User: How does this starting minibinder sit on its target, a bacterial DUF1905 domain-containing protein?

Starting design: HSPKEVVFIEIEEKAKSAGKKREEAKARVKNEKVFKKELENMSKEDLKLYLLLVINEIGILSRKFERAIKEAKLTAKDIRELLKMLLLQ

Target: MEFRFSGEIWHWRGPSPFYFVTMPEDQCRELHEVSAAVSYGWGCVPCTVTLGDTTWQTSMFPKDGRYLVPLKAKVRRAEDVDEGMVVDLRLAVSS

Backbone model:
Amino acid sequence: MEFRFSGEIWHWRGPSPFYFVTMPEDQCRELHEVSAAVSYGWGCVPCTVTLGDTTWQTSMFPKDGRYLVPLKAKVRRAEDVDEGMVVDLRLAVSS
Amino acid sequence: HSPKEVVFIEIEEKAKSAGKKREEAKARVKNEKVFKKELENMSKEDLKLYLLLVINEIGILSRKFERAIKEAKLTAKDIRELLKMLLLQ
């Protein structure tokens, strides 16, 4: 299944720096209903993400009823994006 | 071994083989005392998120591992100890 959305890159204020785009709430609800049978442990969802010309494999991480999509430093450099920018993501969830 | 002990053993074992990715994650911890204090002030929800982020970054996240973590029923204290093991040792 595939999702497409835009979101602002934000900096997570944890002990180490992580950067995320948050999946829109309506798409999170749709994913919860579909992926419940395939989620294990604490609810990470494996996915393939495309931003611009870069595609990579990662997981989405659940927080406060939404999914967070991590943007690695390598990806941010390749696409010349940073905190505060709005980006378009295509996201494929493998079952 | 108890389910909790299995998780600690597996994380320690897999972390030893993570190599450069783990060393990069460890290098982002600038001050050990500040790091430990930050962990003590985090909610369990944020501790869970951080543990999974670190495990994913160093390349040891898997369905099998998430299942083991669920079965272990880790407390906030357990998660803080795992994070210290991954990033300070």

Model: The binder's fourth helix lies across an aromatic patch formed by target Trp12, Phe18, Phe20 and Phe61. Its second and third helices touch the target loop carrying Pro15 and Pro17, while its fifth meets another target loop, from Tyr40 to Cys44. All structures here, and all verdicts on binding, come from computation rather than measurement.

User: What happens with arginine in place of Lys48?

Model: The mutant is predicted to bind more tightly and becomes the best design so far. Either side chain reaches from the fourth helix to target Trp42, though arginine's flat, charged tip may suit that ring better. Elsewhere, binder Arg28 gains a hydrogen bond to the backbone of target Pro17.

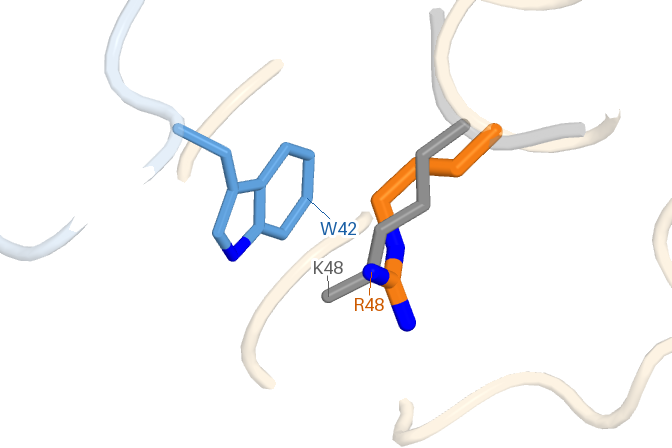
Arginine in place of Lys48 beside target Trp42, with the old side chain gray, the new one orange and the target blue. Here and below, any dashes link polar atoms that lie close in one sampled model; the text counts only contacts that most of the models share.

User: Keeping that, what about lysine in place of Ala27, isoleucine in place of Val34 and glutamine in place of Glu66?

Model: Predicted binding is about the same, so these edits are not kept. Binder positions 27 and 34 have no lasting hold on the target before or after. Glutamine, in the fifth helix, reproduces glutamate's contacts with target Gly43 and Cys44, including the hydrogen bond to the Cys44 backbone.

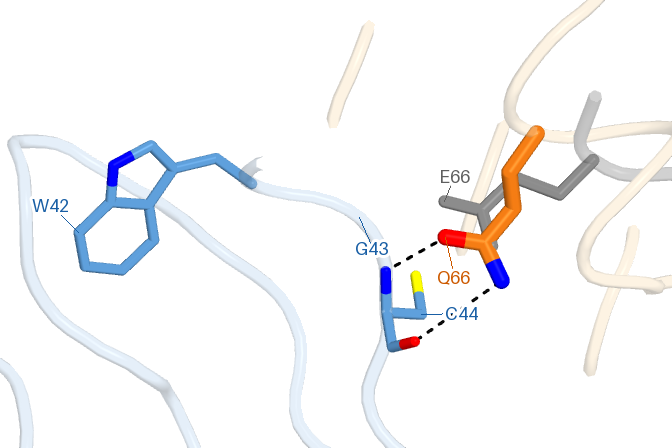
Glutamine in place of Glu66, with target Trp42, Gly43 and Cys44.

User: And isoleucine in place of Tyr50?

Model: This mutant is predicted to bind more weakly than the best design so far. The fourth-helix tyrosine rests against target Trp12, Pro15, Ser16 and Phe18, and hydrogen-bonds to Ser16. Isoleucine retains only Trp12 and Pro15, probably because a short, branched side chain cannot span the surface that the ring covers.

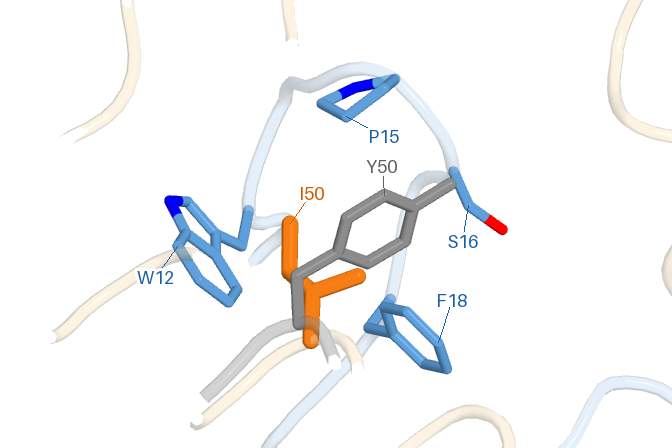
Isoleucine in place of Tyr50, with target Trp12, Pro15, Ser16 and Phe18.

User: Suppose isoleucine in place of Tyr50 comes with isoleucine in place of Asn56 and leucine in place of Glu66?

Model: That combination is predicted to bind far more weakly. The original side chains touch the target's Pro15 loop, Phe61 and Cys44, respectively. The mutant cannot be placed reliably on the target, so its contacts are unknown. Stripping hydrogen-bonding groups from several sites is a plausible cause.

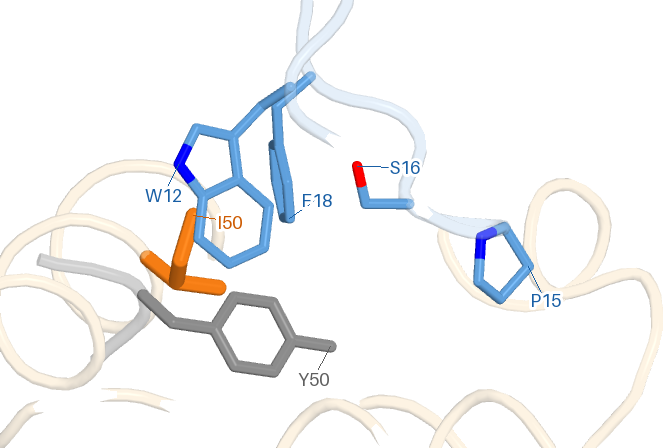
Isoleucine in place of Tyr50, shown near target Trp12, Pro15, Ser16 and Phe18.

User: How about histidine in place of Arg48, alanine in place of Glu57 and lysine in place of Glu66?

Model: Against the best design so far, it is predicted to bind far more weakly. Histidine still meets target Trp42, but alanine loses glutamate's contact with target Phe18. Lysine lies against target Tyr40, giving up Gly43 and the hydrogen bond to the Cys44 backbone. Lysine cannot accept a hydrogen bond as glutamate can, which may matter, although the edits' effects cannot be separated.

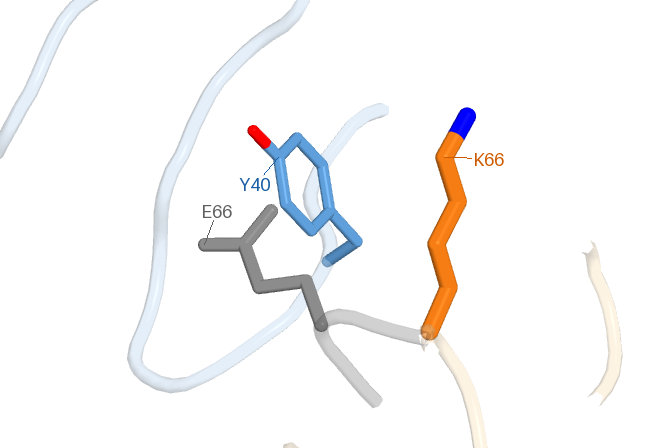
Lysine in place of Glu66 near target Tyr40, with the old binder laid onto the new pose.

User: What does threonine in place of Leu49 do?

Model: With this edit alone, the design is predicted to bind far more weakly. Leucine, on the fourth helix, bridges target Trp12 and Phe61, whereas threonine holds only Trp12. A smaller, partly polar side chain seems a poor filler for the space between these rings.

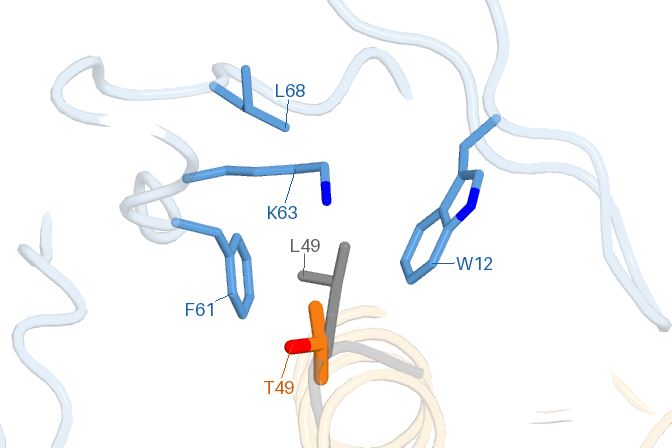
Threonine in place of Leu49, with target Trp12, Phe61, Lys63 and Leu68.

User: What about tyrosine in place of Arg48, phenylalanine in place of Tyr50 and arginine in place of Lys73?

Model: Predicted binding is essentially unchanged, and the best design so far still carries only the Arg48 edit. The new tyrosine loses hold of target Trp42, and binder loop position 73 stays off the interface. Phenylalanine keeps Tyr50's packing partners without its hydrogen bond to target Ser16. The ring may therefore matter more than the hydroxyl, though a new hydrogen bond from binder Asn56 to target Thr58 could mask a loss.

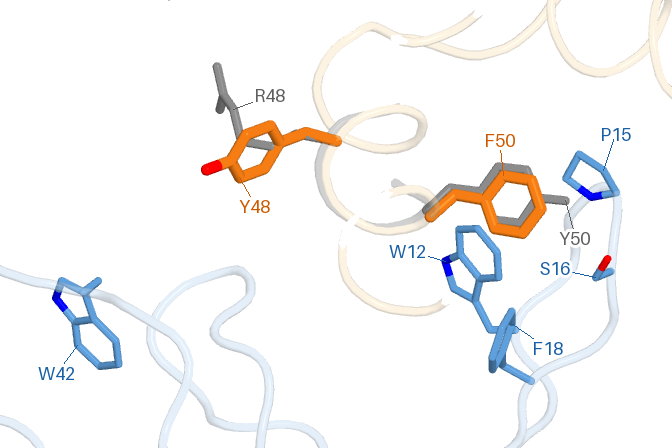
Phenylalanine in place of Tyr50 and tyrosine in place of Arg48, with target Trp12, Pro15, Ser16, Phe18 and Trp42.

User: And tyrosine in place of Arg28, glutamine in place of Glu66 and glutamine in place of Glu81?

Model: This mutant is predicted to bind more tightly, and all three edits carry forward. Tyrosine, in the second helix, trades a backbone hydrogen bond with target Pro17 for packing against it, a common pairing of aromatic ring and proline. Binder Gln66 keeps the bond to the backbone of target Cys44, and position 81 has no stable target contact either way. No single edit can take the credit.

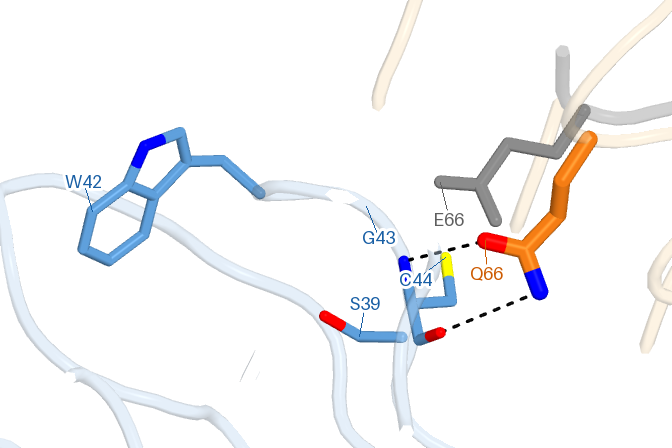
Glutamine in place of Glu66, with target Ser39, Trp42, Gly43 and Cys44.

User: From there, what happens with valine in place of Met42?

Model: It is predicted to bind more weakly. Methionine extends from a binder loop to target Trp12 and Pro15, while valine reaches only the proline. The length of the side chain appears to be useful here.

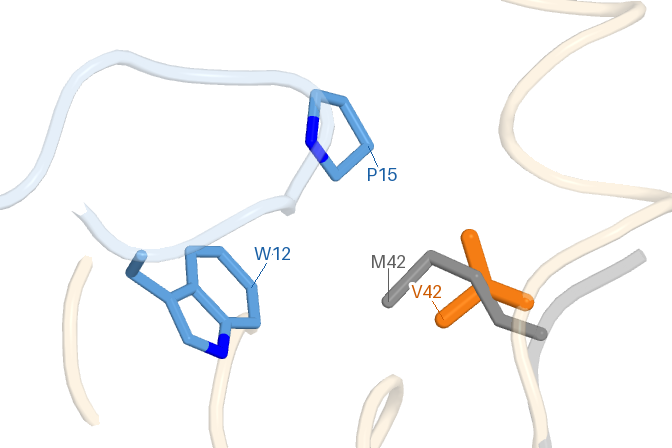
Valine in place of Met42, with target Trp12 and Pro15.

User: How do valine in place of Leu52, tryptophan in place of Val54 and phenylalanine in place of Arg63 fare?

Model: Together they give a mutant that is predicted to bind more weakly. Valine exchanges target Cys44 and Phe61 for Trp42, and phenylalanine meets target Tyr40 as arginine does. Tryptophan covers target Ser16, Pro17 and Phe18, where binder Val54 only grazes Phe18. However, binder Glu38, Met42 and Tyr50 stop packing against target Pro15, so the added bulk may disturb the fit around that loop.

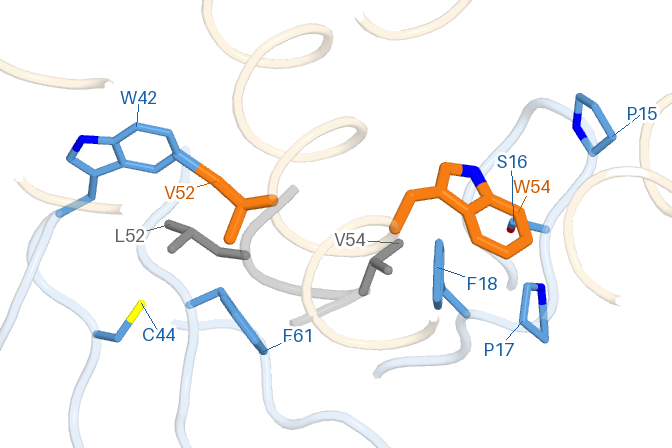
Tryptophan in place of Val54 and valine in place of Leu52, with target Pro15 to Phe18, Trp42, Cys44 and Phe61.

User: What about alanine in place of Leu52, leucine in place of Ile55 and leucine in place of Ile58?

Model: The result is predicted to bind more tightly, making it the best design so far. Alanine keeps target Phe61 and swaps Cys44 for Trp42, while the other two fourth-helix positions remain without steady target contact. Binder Leu51, Leu61 and Gln66 pick up target Trp42, Cys44 and Gly41, respectively. A small residue may let that loop settle closer, though the new leucines could contribute indirectly.

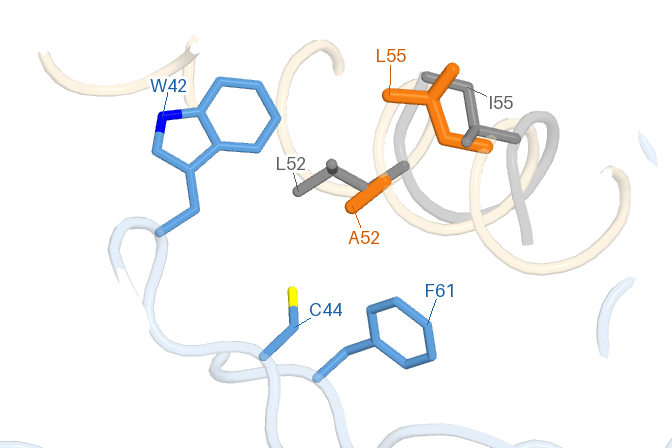
Alanine in place of Leu52 and leucine in place of Ile55, with target Trp42, Cys44 and Phe61.

User: On that design, what does glutamate in place of Gln66 do?

Model: The reversal is predicted to bind more weakly. Glutamine nestles against target Tyr40, Gly41, Trp42 and Cys44, hydrogen-bonding to the backbone of Trp42, Gly43 and Cys44. Glutamate loses the Gly43 bond and most of the packing. An amide both donates and accepts hydrogen bonds, which may suit this stretch of backbone. The advantage seems to depend on context, since the earliest mutant with Gln66 shows no gain.

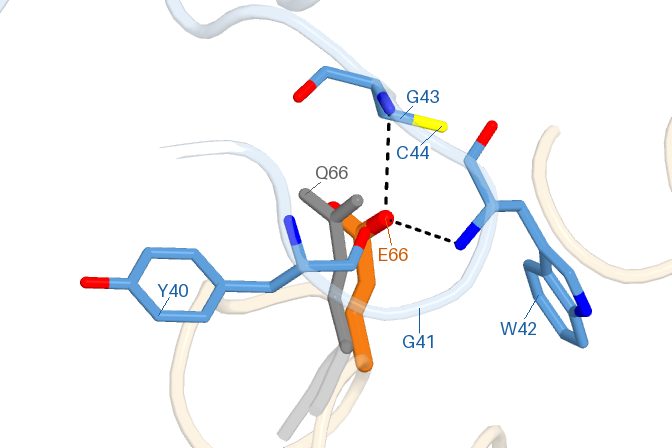
Glutamate in place of Gln66, with target Tyr40 to Cys44.

User: And valine in place of Met42, this time with Ala52 in the binder?

Model: Here too, the mutant is predicted to bind more weakly. Valine again misses target Trp12, and binder Phe35 and Glu38 also let go of target Pro15. The repeat supports a preference for methionine's reach.

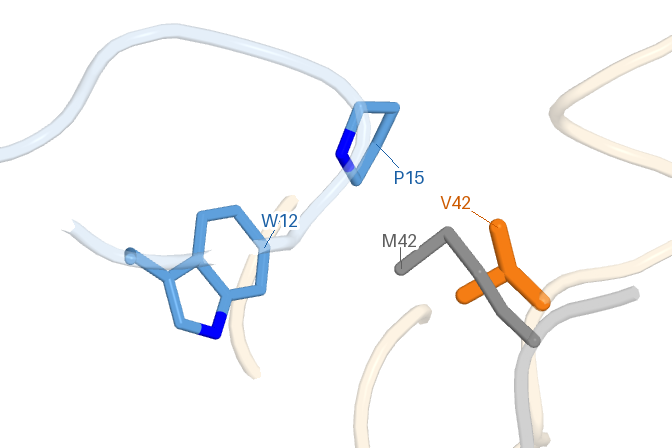
Valine in place of Met42, beside target Trp12 and Pro15.

User: What comes of glutamine in place of Tyr50, valine in place of Asn56 and glutamine in place of Arg67?

Model: This set is predicted to bind far more weakly than the best design so far. Binder Gln50 hydrogen-bonds to the backbone of target Ser16 but loses Phe18. Valine touches target Ser59 and Phe61 but cannot make asparagine's hydrogen bonds to Thr58 and Ser59. Binder position 67 only skims the target either way, so the missing ring and polar bonds are the likelier causes.

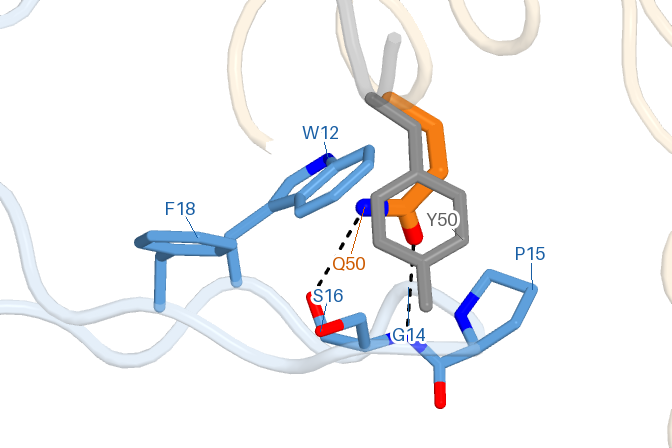
Glutamine in place of Tyr50, with target Trp12, Gly14, Pro15, Ser16 and Phe18.

User: How about phenylalanine in place of Ala52?

Model: That mutant is predicted to bind more weakly. The ring keeps target Phe61 but takes Cys44 instead of Trp42. Binder Leu51 also loses target Trp42, and binder Gln66 loses target Gly41 and its bond to the Trp42 backbone. The bulk probably holds the loop away from these neighbors.

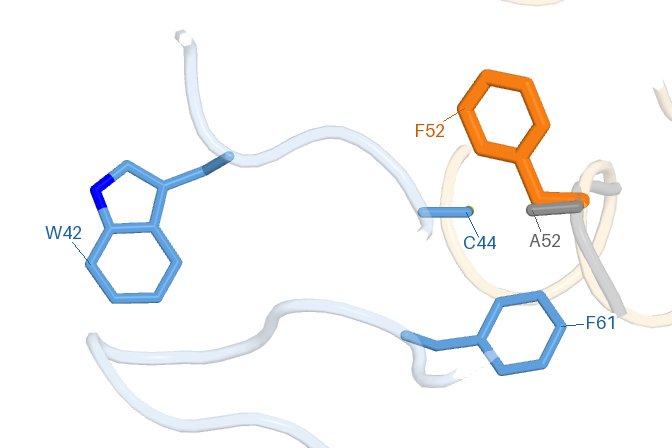
Phenylalanine in place of Ala52, with target Trp42, Cys44 and Phe61.

User: What about lysine in place of Glu45, serine in place of Leu51 and methionine in place of Leu53?

Model: With these fourth-helix edits, the design is predicted to bind more weakly. Lysine removes a like-charge pairing with target Asp64 but hardly reaches it, and forfeits the salt bridge to target Lys63. Serine still touches target Trp42, with less nonpolar surface to offer. Methionine keeps target Phe18, Phe20 and Phe61 and adds Trp12, which apparently does not make up the difference.

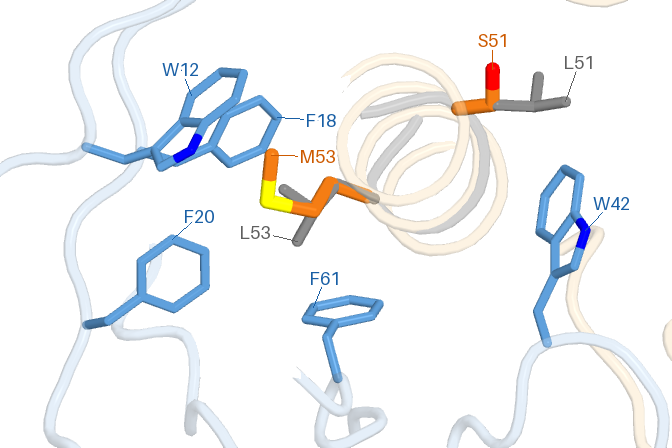
Methionine in place of Leu53 and serine in place of Leu51, with target Trp12, Phe18, Phe20, Trp42 and Phe61.

User: Which design is best overall?

Model: The binder carrying Tyr28, Arg48, Ala52, Leu55, Leu58, Gln66 and Gln81. It is predicted to bind far more tightly than the start, with a confidently modelled interface.

Its sequence: HSPKEVVFIEIEEKAKSAGKKREEAKAYVKNEKVFKKELENMSKEDLRLYLALVLNELGILSRKFQRAIKEAKLTAKDIRQLLKMLLLQ

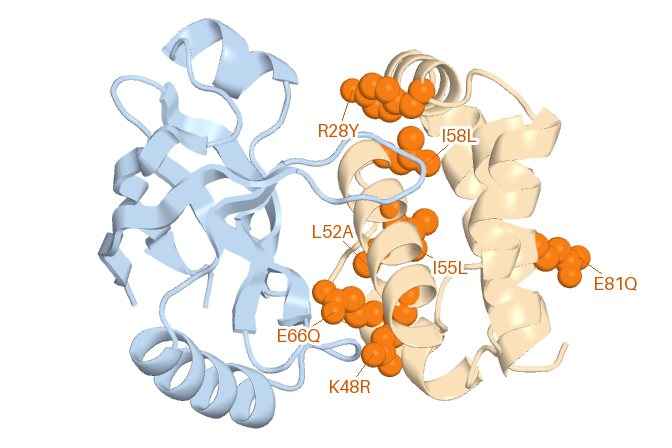
The whole final complex, with the target pale blue, the binder pale orange and side chains that differ from the start as orange spheres.

User: So what does this target want from a binder?

Model: The predictions favor a nonpolar helix face over the target's aromatic patch. On the binder, that means leucine at 49 bridging target Trp12 and Phe61, an aromatic ring at 50 reaching target Phe18, and a long methionine at 42. Binder Leu53 lies on the same patch, though no mutant isolates its role.

Along the target's Tyr40 to Cys44 loop, they favor a small alanine at binder position 52, glutamine at 66 to hydrogen-bond with the backbone, and arginine over lysine at 48. Support for binder Tyr28 against target Pro17, and for binder Asn56 beside target Thr58 and Ser59, rests on combined edits.

They argue against short, branched replacements at binder positions 42, 49 and 50, a bulky ring at 52, and, less certainly, a side chain at 66 that cannot accept a hydrogen bond.